# Editing a nanobody against SecD

The target is the preprotein translocase subunit SecD from Burkholderiales, possibly a single domain of it.

Target sequence: MHAEDILPDTHDHVERHGVRIRKGTVGAFLANSRLWLDPACPVGQRRAAESALLRDAPALRALGLFDVLTPRDPGLRRLLDLG

Starting nanobody (the binder), numbered sequentially along its chain: EVQLVESGGGLVQPGGSLRLSCAASGRTDLTTLMAWFRQAPGQEREFVAGIDLLFGETLYADSVRGRFTNSRDNSKNTLYLQMNSLRAEDTAVYYCAATQVYDPDRIRTASHYAYWGQGTLVTVSS

Every structure and change in binding described here is a computed prediction, not a measurement.

## Round 1

What does glutamate in place of Asp103 do? This residue in the binder's CDR3 loop forms a salt bridge with target Arg55.

The design ranks about the same, so the starting nanobody remains the reference, the best design so far. Glu103 keeps the bridge and reaches target Ala52. Binder Val101 trades its packing against target Leu35 and Gln45 for a backbone hydrogen bond to Gln45. Either acid seems to suit the arginine.

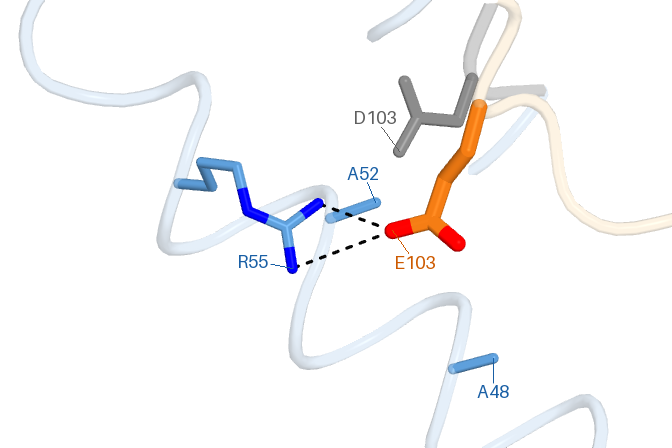
Glutamate (orange) in place of Asp103 (gray), with target Ala48, Ala52 and Arg55 (blue). Only one of the repeated predictions is pictured each time, with dashes for its possible hydrogen bonds; some don't hold up in repeat predictions, and the text doesn't count them.

## Round 2

What follows from serine in place of Leu54 and alanine in place of Pro104? Leu54, in CDR2, rests against target Ala31, and Pro104, in CDR3, against target Arg22.

The pair ranks worse and is dropped. The nanobody cannot be placed reliably on the target. Serine may give up useful hydrophobic contact, but its effect cannot be separated from alanine's.

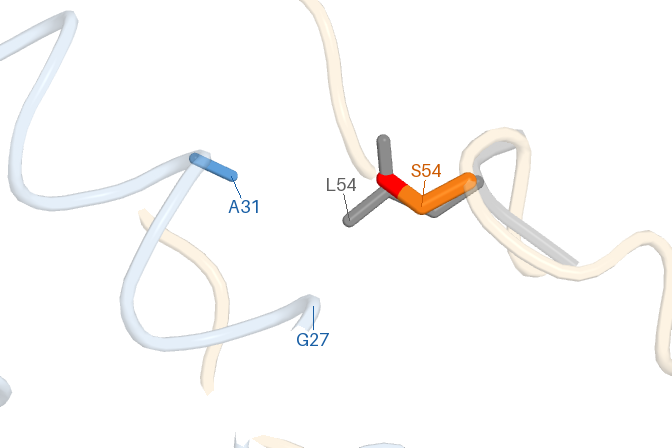
Serine in place of Leu54, with target Gly27 and Ala31.

## Round 3

How about isoleucine in place of Leu54, with glycine in place of Ala114? Leu54 contacts target Ala31, while Ala114, in CDR3, only grazes target Gln45.

This design ranks far worse, and the reference stays. No dependable binding arrangement emerges. Glycine could loosen CDR3, though either edit or their combination may be responsible.

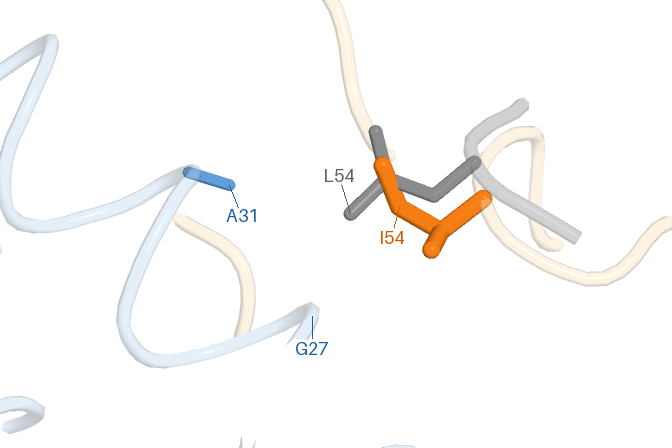
Isoleucine in place of Leu54, with target Gly27 and Ala31.

## Round 4

What happens with isoleucine in place of Phe55 and glutamine in place of Pro104? Phe55, in CDR2, lies against target Gly24, and Pro104 against target Arg22.

Predicted binding is stronger, and both edits enter the reference. Ile55 packs against target Lys23, while Gln104 brushes target Arg22 and Lys23. Binder Tyr115 gains a hydrogen bond to target Gln45, and binder Val101 loses target Ala49. A smaller hydrophobe and a polar amide may suit these long, basic side chains, but neither edit can be credited alone.

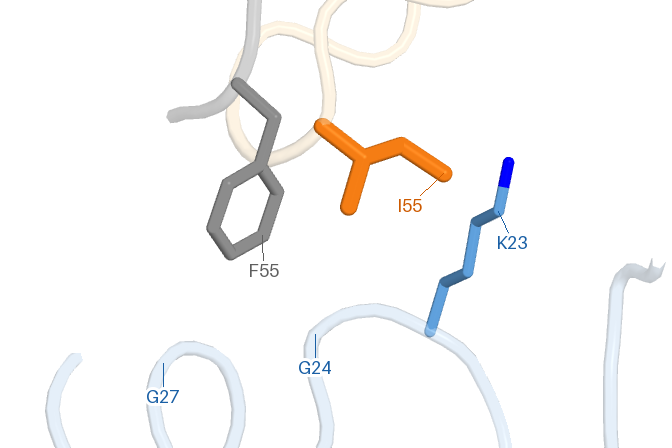
Isoleucine in place of Phe55, with target Lys23, Gly24 and Gly27.

## Round 5

How does glutamine in place of Tyr115 fare? This CDR3 tyrosine makes the new hydrogen bond to target Gln45.

The ranking is essentially unchanged, and the reference keeps tyrosine. Gln115 only skims target Gln45, suggesting that the hydrogen bond adds little.

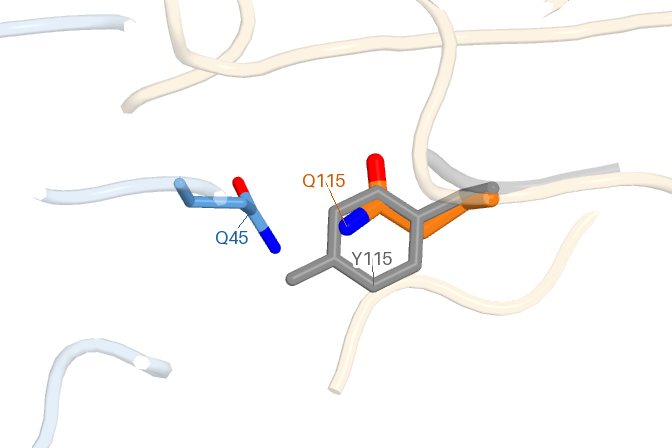
Glutamine in place of Tyr115, with target Gln45.

## Round 6

What comes of tryptophan in place of Ile55 and glutamate in place of Asp103? Ile55 leans on target Lys23, and Asp103 pairs with target Arg55.

Predicted binding is weaker, so neither is kept. The nanobody shifts: Trp55 lies over target Gly24 and Gly27, while Glu103 holds the bridge and adds target Ala52. Binder Leu54 and Val101 gain target Ala31 and Ala49 respectively, but binder Ala114 and Tyr115 lose their packing and hydrogen bond with target Gln45. Since glutamate alone is neutral in round 1, the bulky tryptophan is the likelier cause.

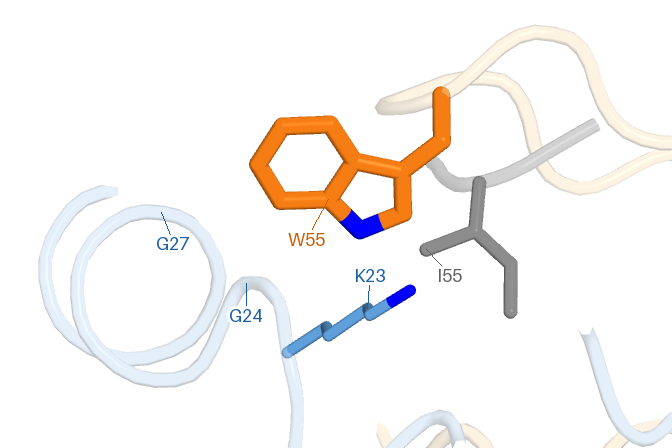
Tryptophan in place of Ile55, with target Lys23, Gly24 and Gly27.

## Round 7

What does lysine in place of Tyr115 do? A flexible, positive side chain replaces the tyrosine that hydrogen-bonds to target Gln45.

The design ranks about level with the reference, which stays. Lys115 finds no lasting partner. Binder Gln104 settles against target Arg22, and binder Arg27 loses its salt bridge to target Asp38. Again the tyrosine's bond appears dispensable.

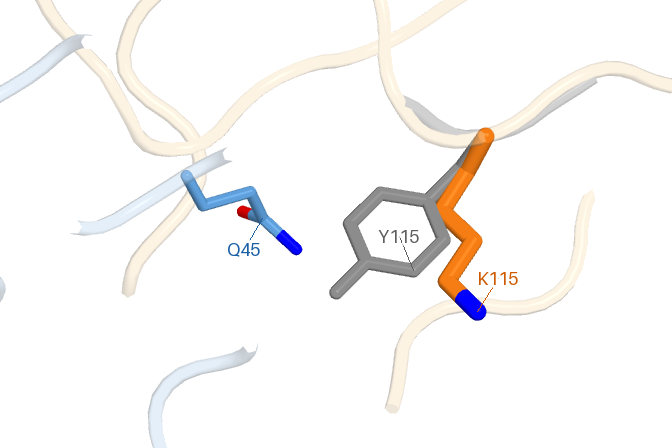
Lysine in place of Tyr115, with target Gln45.

## Round 8

How about phenylalanine in place of Leu54 and valine in place of Tyr115? In this reference, Leu54 touches target Gly27 and Ala28, and Tyr115 bonds to target Gln45.

The combination ranks far worse and is set aside. Its placement is too uncertain to show contacts. A rigid ring may fit poorly against the target helix, though valine could also contribute.

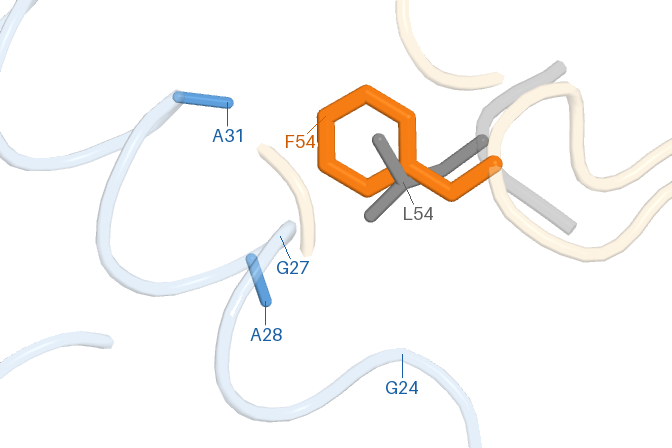
Phenylalanine in place of Leu54, with target Gly24, Gly27, Ala28 and Ala31.

## Round 9

What follows from lysine in place of Gln100? This CDR3 glutamine sits against target Leu35.

The design ranks better and becomes the reference. Lys100 keeps that contact. Binder Leu30 now packs against target Arg34 and Leu35, and binder Leu54 against target Ala31, while binder Ala114 eases off target Gln45. Lysine's flexible hydrocarbon stem may suit the leucine and let neighboring loops settle closer.

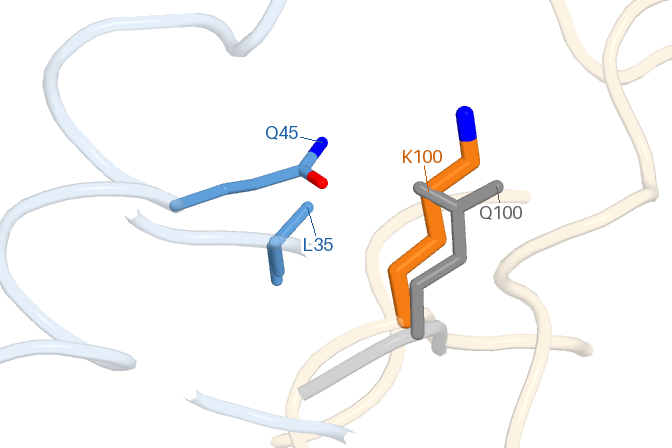
Lysine in place of Gln100, with target Leu35 and Gln45.

## Round 10

What happens with tryptophan in place of Leu30 and glutamine in place of Val101? Binder Leu30, in CDR1, contacts target Arg34, Leu35 and Asp38. Val101, in CDR3, nestles among target Leu35, Gln45 and Ala48.

Predicted binding is far weaker, and the reference holds. No reliable complex emerges. Added bulk at position 30, a polar group in valine's largely hydrophobic niche, or both could disrupt the fit.

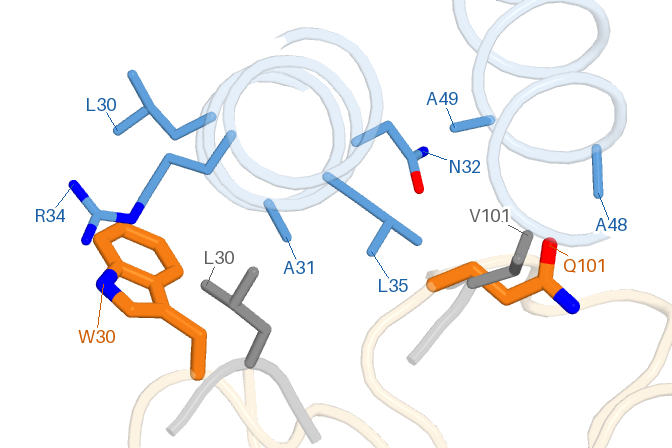
Glutamine in place of Val101 and tryptophan in place of binder Leu30, with target residues including Arg34, Leu35 and Ala48.

## Round 11

How do aspartate in place of Tyr102 and glutamine in place of Asp105 fare? Within CDR3, Tyr102 rests on target Ala28 and makes a backbone hydrogen bond to target Asn32, while Asp105 forms a salt bridge with target Arg22.

The design ranks far worse and is discarded. How it sits on the target is unresolved. Removing an aromatic surface and arginine's charge partner together is probably costly, in unknown proportions.

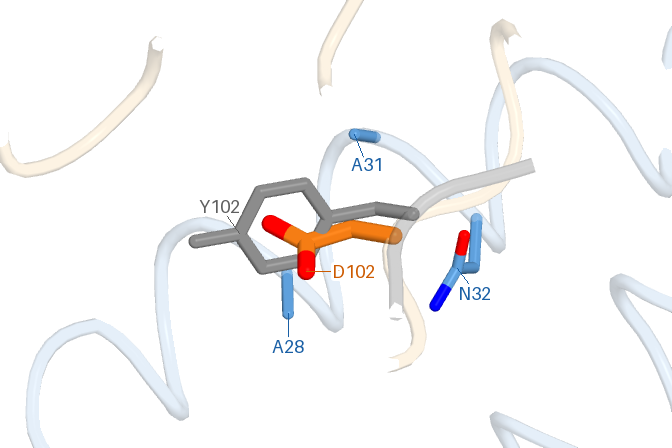
Aspartate in place of Tyr102, with target Ala28, Ala31 and Asn32.

## Round 12

What does tyrosine in place of Lys100 do? The lysine lies along target Leu35.

Predicted binding weakens, so lysine stays. Tyr100 keeps that contact and adds a backbone hydrogen bond to target Gln45, while binder Glu1 and Val101 gain target Pro42 and Ala49 respectively. However, binder Leu30 loses target Leu35, and binder Tyr115 loses target Gln45. The ring may make its contacts at its neighbors' expense.

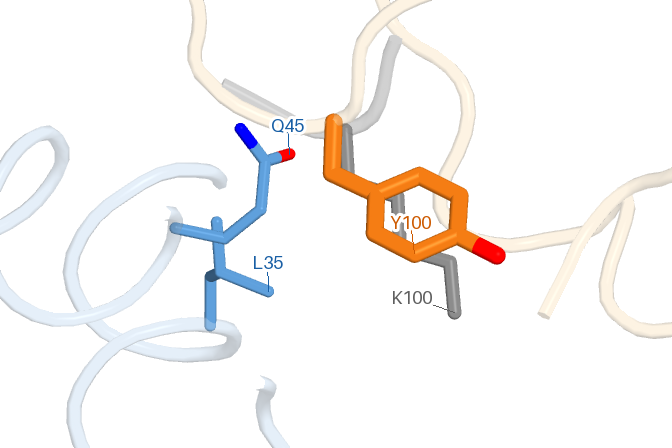
Tyrosine in place of Lys100, with target Leu35 and Gln45.

## Round 13

How about methionine in place of Leu54? The leucine now covers target Gly27 and Ala31.

This edit ranks worse and is not kept. Met54 touches the same residues, and binder Tyr115 loses its packing against target Gln45. These contacts do not readily explain the result.

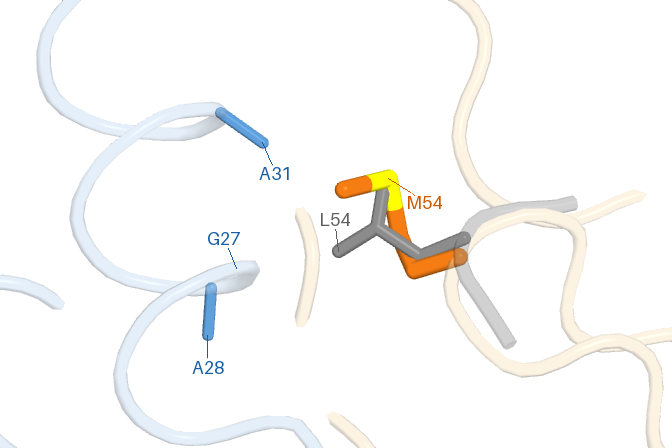
Methionine in place of Leu54, with target Gly27, Ala28 and Ala31.

## Round 14

What comes of isoleucine in place of Leu54 and serine in place of Ala114? Leu54 meets target Gly27 and Ala31, and Ala114 lightly touches target Gln45.

The pair ranks better and is carried forward. Both new residues keep the old contacts, and binder Tyr115 loses its packing against target Gln45, so contacts leave the gain unexplained. Isoleucine also appears in round 3, which suggests that the partner at position 114, or the edits adopted since, make the difference.

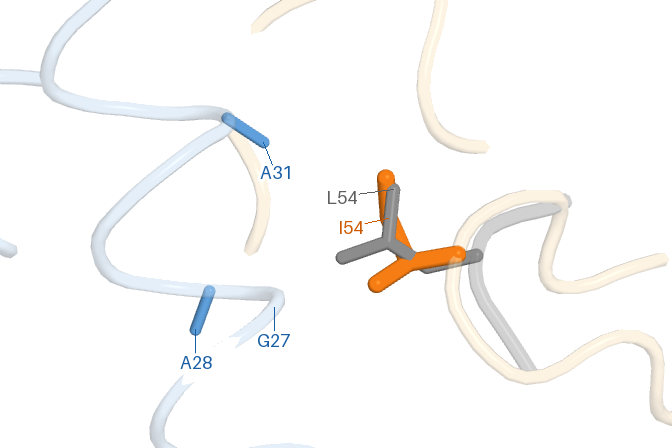
Isoleucine in place of Leu54, with target Gly27, Ala28 and Ala31.

## Round 15

What follows from isoleucine in place of Arg27 and glutamate in place of Gln104? Arg27, in CDR1, forms a salt bridge with target Asp38, and Gln104 now hydrogen-bonds to the backbone of target Lys23.

Predicted binding is far weaker, leaving the reference unchanged. Glu104 forms salt bridges with target Arg20 and Arg22 and packs against the latter. Ile27 has no stable contact, and binder Leu30 loses target Leu35 and Asp38. A loosened CDR1 may outweigh the new bridges, though glutamate could carry its own cost.

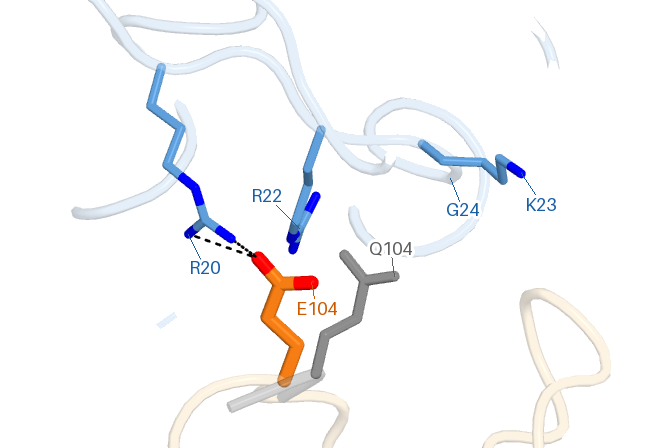
Glutamate in place of Gln104, with target Arg20, Arg22, Lys23 and Gly24.

## Round 16

What happens with serine in place of Arg27 and tryptophan in place of Tyr102? Arg27 pairs with target Asp38, and Tyr102 engages target Ala28 and Asn32.

The design ranks far worse, and both edits are dropped. No trustworthy placement is found. The missing charge, a larger ring crowding the helix, or both may be responsible.

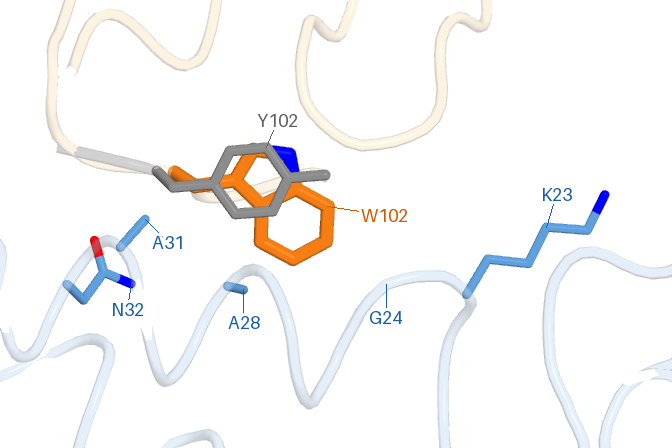
Tryptophan in place of Tyr102, with target residues including Ala28, Ala31 and Asn32.

## What the predictions favor

The best design comes from round 14 and carries Ile54, Ile55, Lys100, Gln104 and Ser114. It ranks far better than the start, and its interface is predicted with moderate confidence.

Final sequence: EVQLVESGGGLVQPGGSLRLSCAASGRTDLTTLMAWFRQAPGQEREFVAGIDLIIGETLYADSVRGRFTNSRDNSKNTLYLQMNSLRAEDTAVYYCAATKVYDQDRIRTASHYSYWGQGTLVTVSS

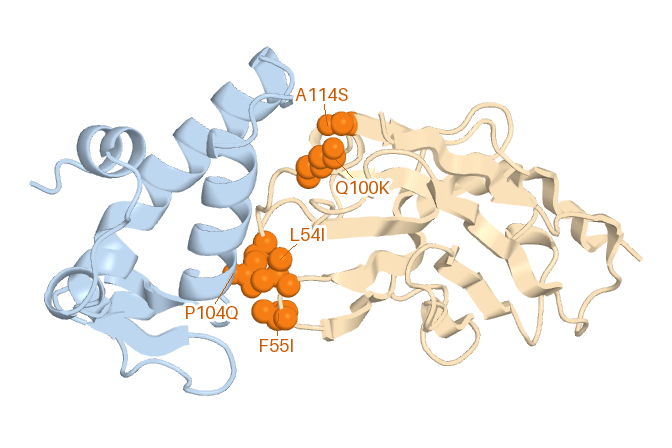
The final complex, with the target pale blue, the binder pale orange and side chains that differ from the start as orange spheres.

Against the target's helices, the predictions favor compact hydrophobic side chains: binder Ile54 on target Gly27 and Ala31, and binder Leu30 and Val101 around target Leu35. Binder Tyr102 supplies a ring against target Ala28, and at binder position 100 lysine outranks glutamine and tyrosine.

Complementary charges surround this center. Binder Arg27, Glu57, Asp103 and Asp105 pair with target Asp38, Lys23, Arg55 and Arg22 respectively, although Glu57 is never varied. Near target Lys23, the favored combination is aliphatic Ile55 with neutral, polar Gln104. Binder position 115 tolerates glutamine or lysine.

The predictions argue against methionine at binder position 54 and tyrosine at 100. Less certainly, because the evidence comes from paired edits, they disfavor larger aromatics at 30, 54, 55 and 102, polar residues at 54 and 101, aspartate at 102, glycine at 114, and removing the charge at 27 or 105.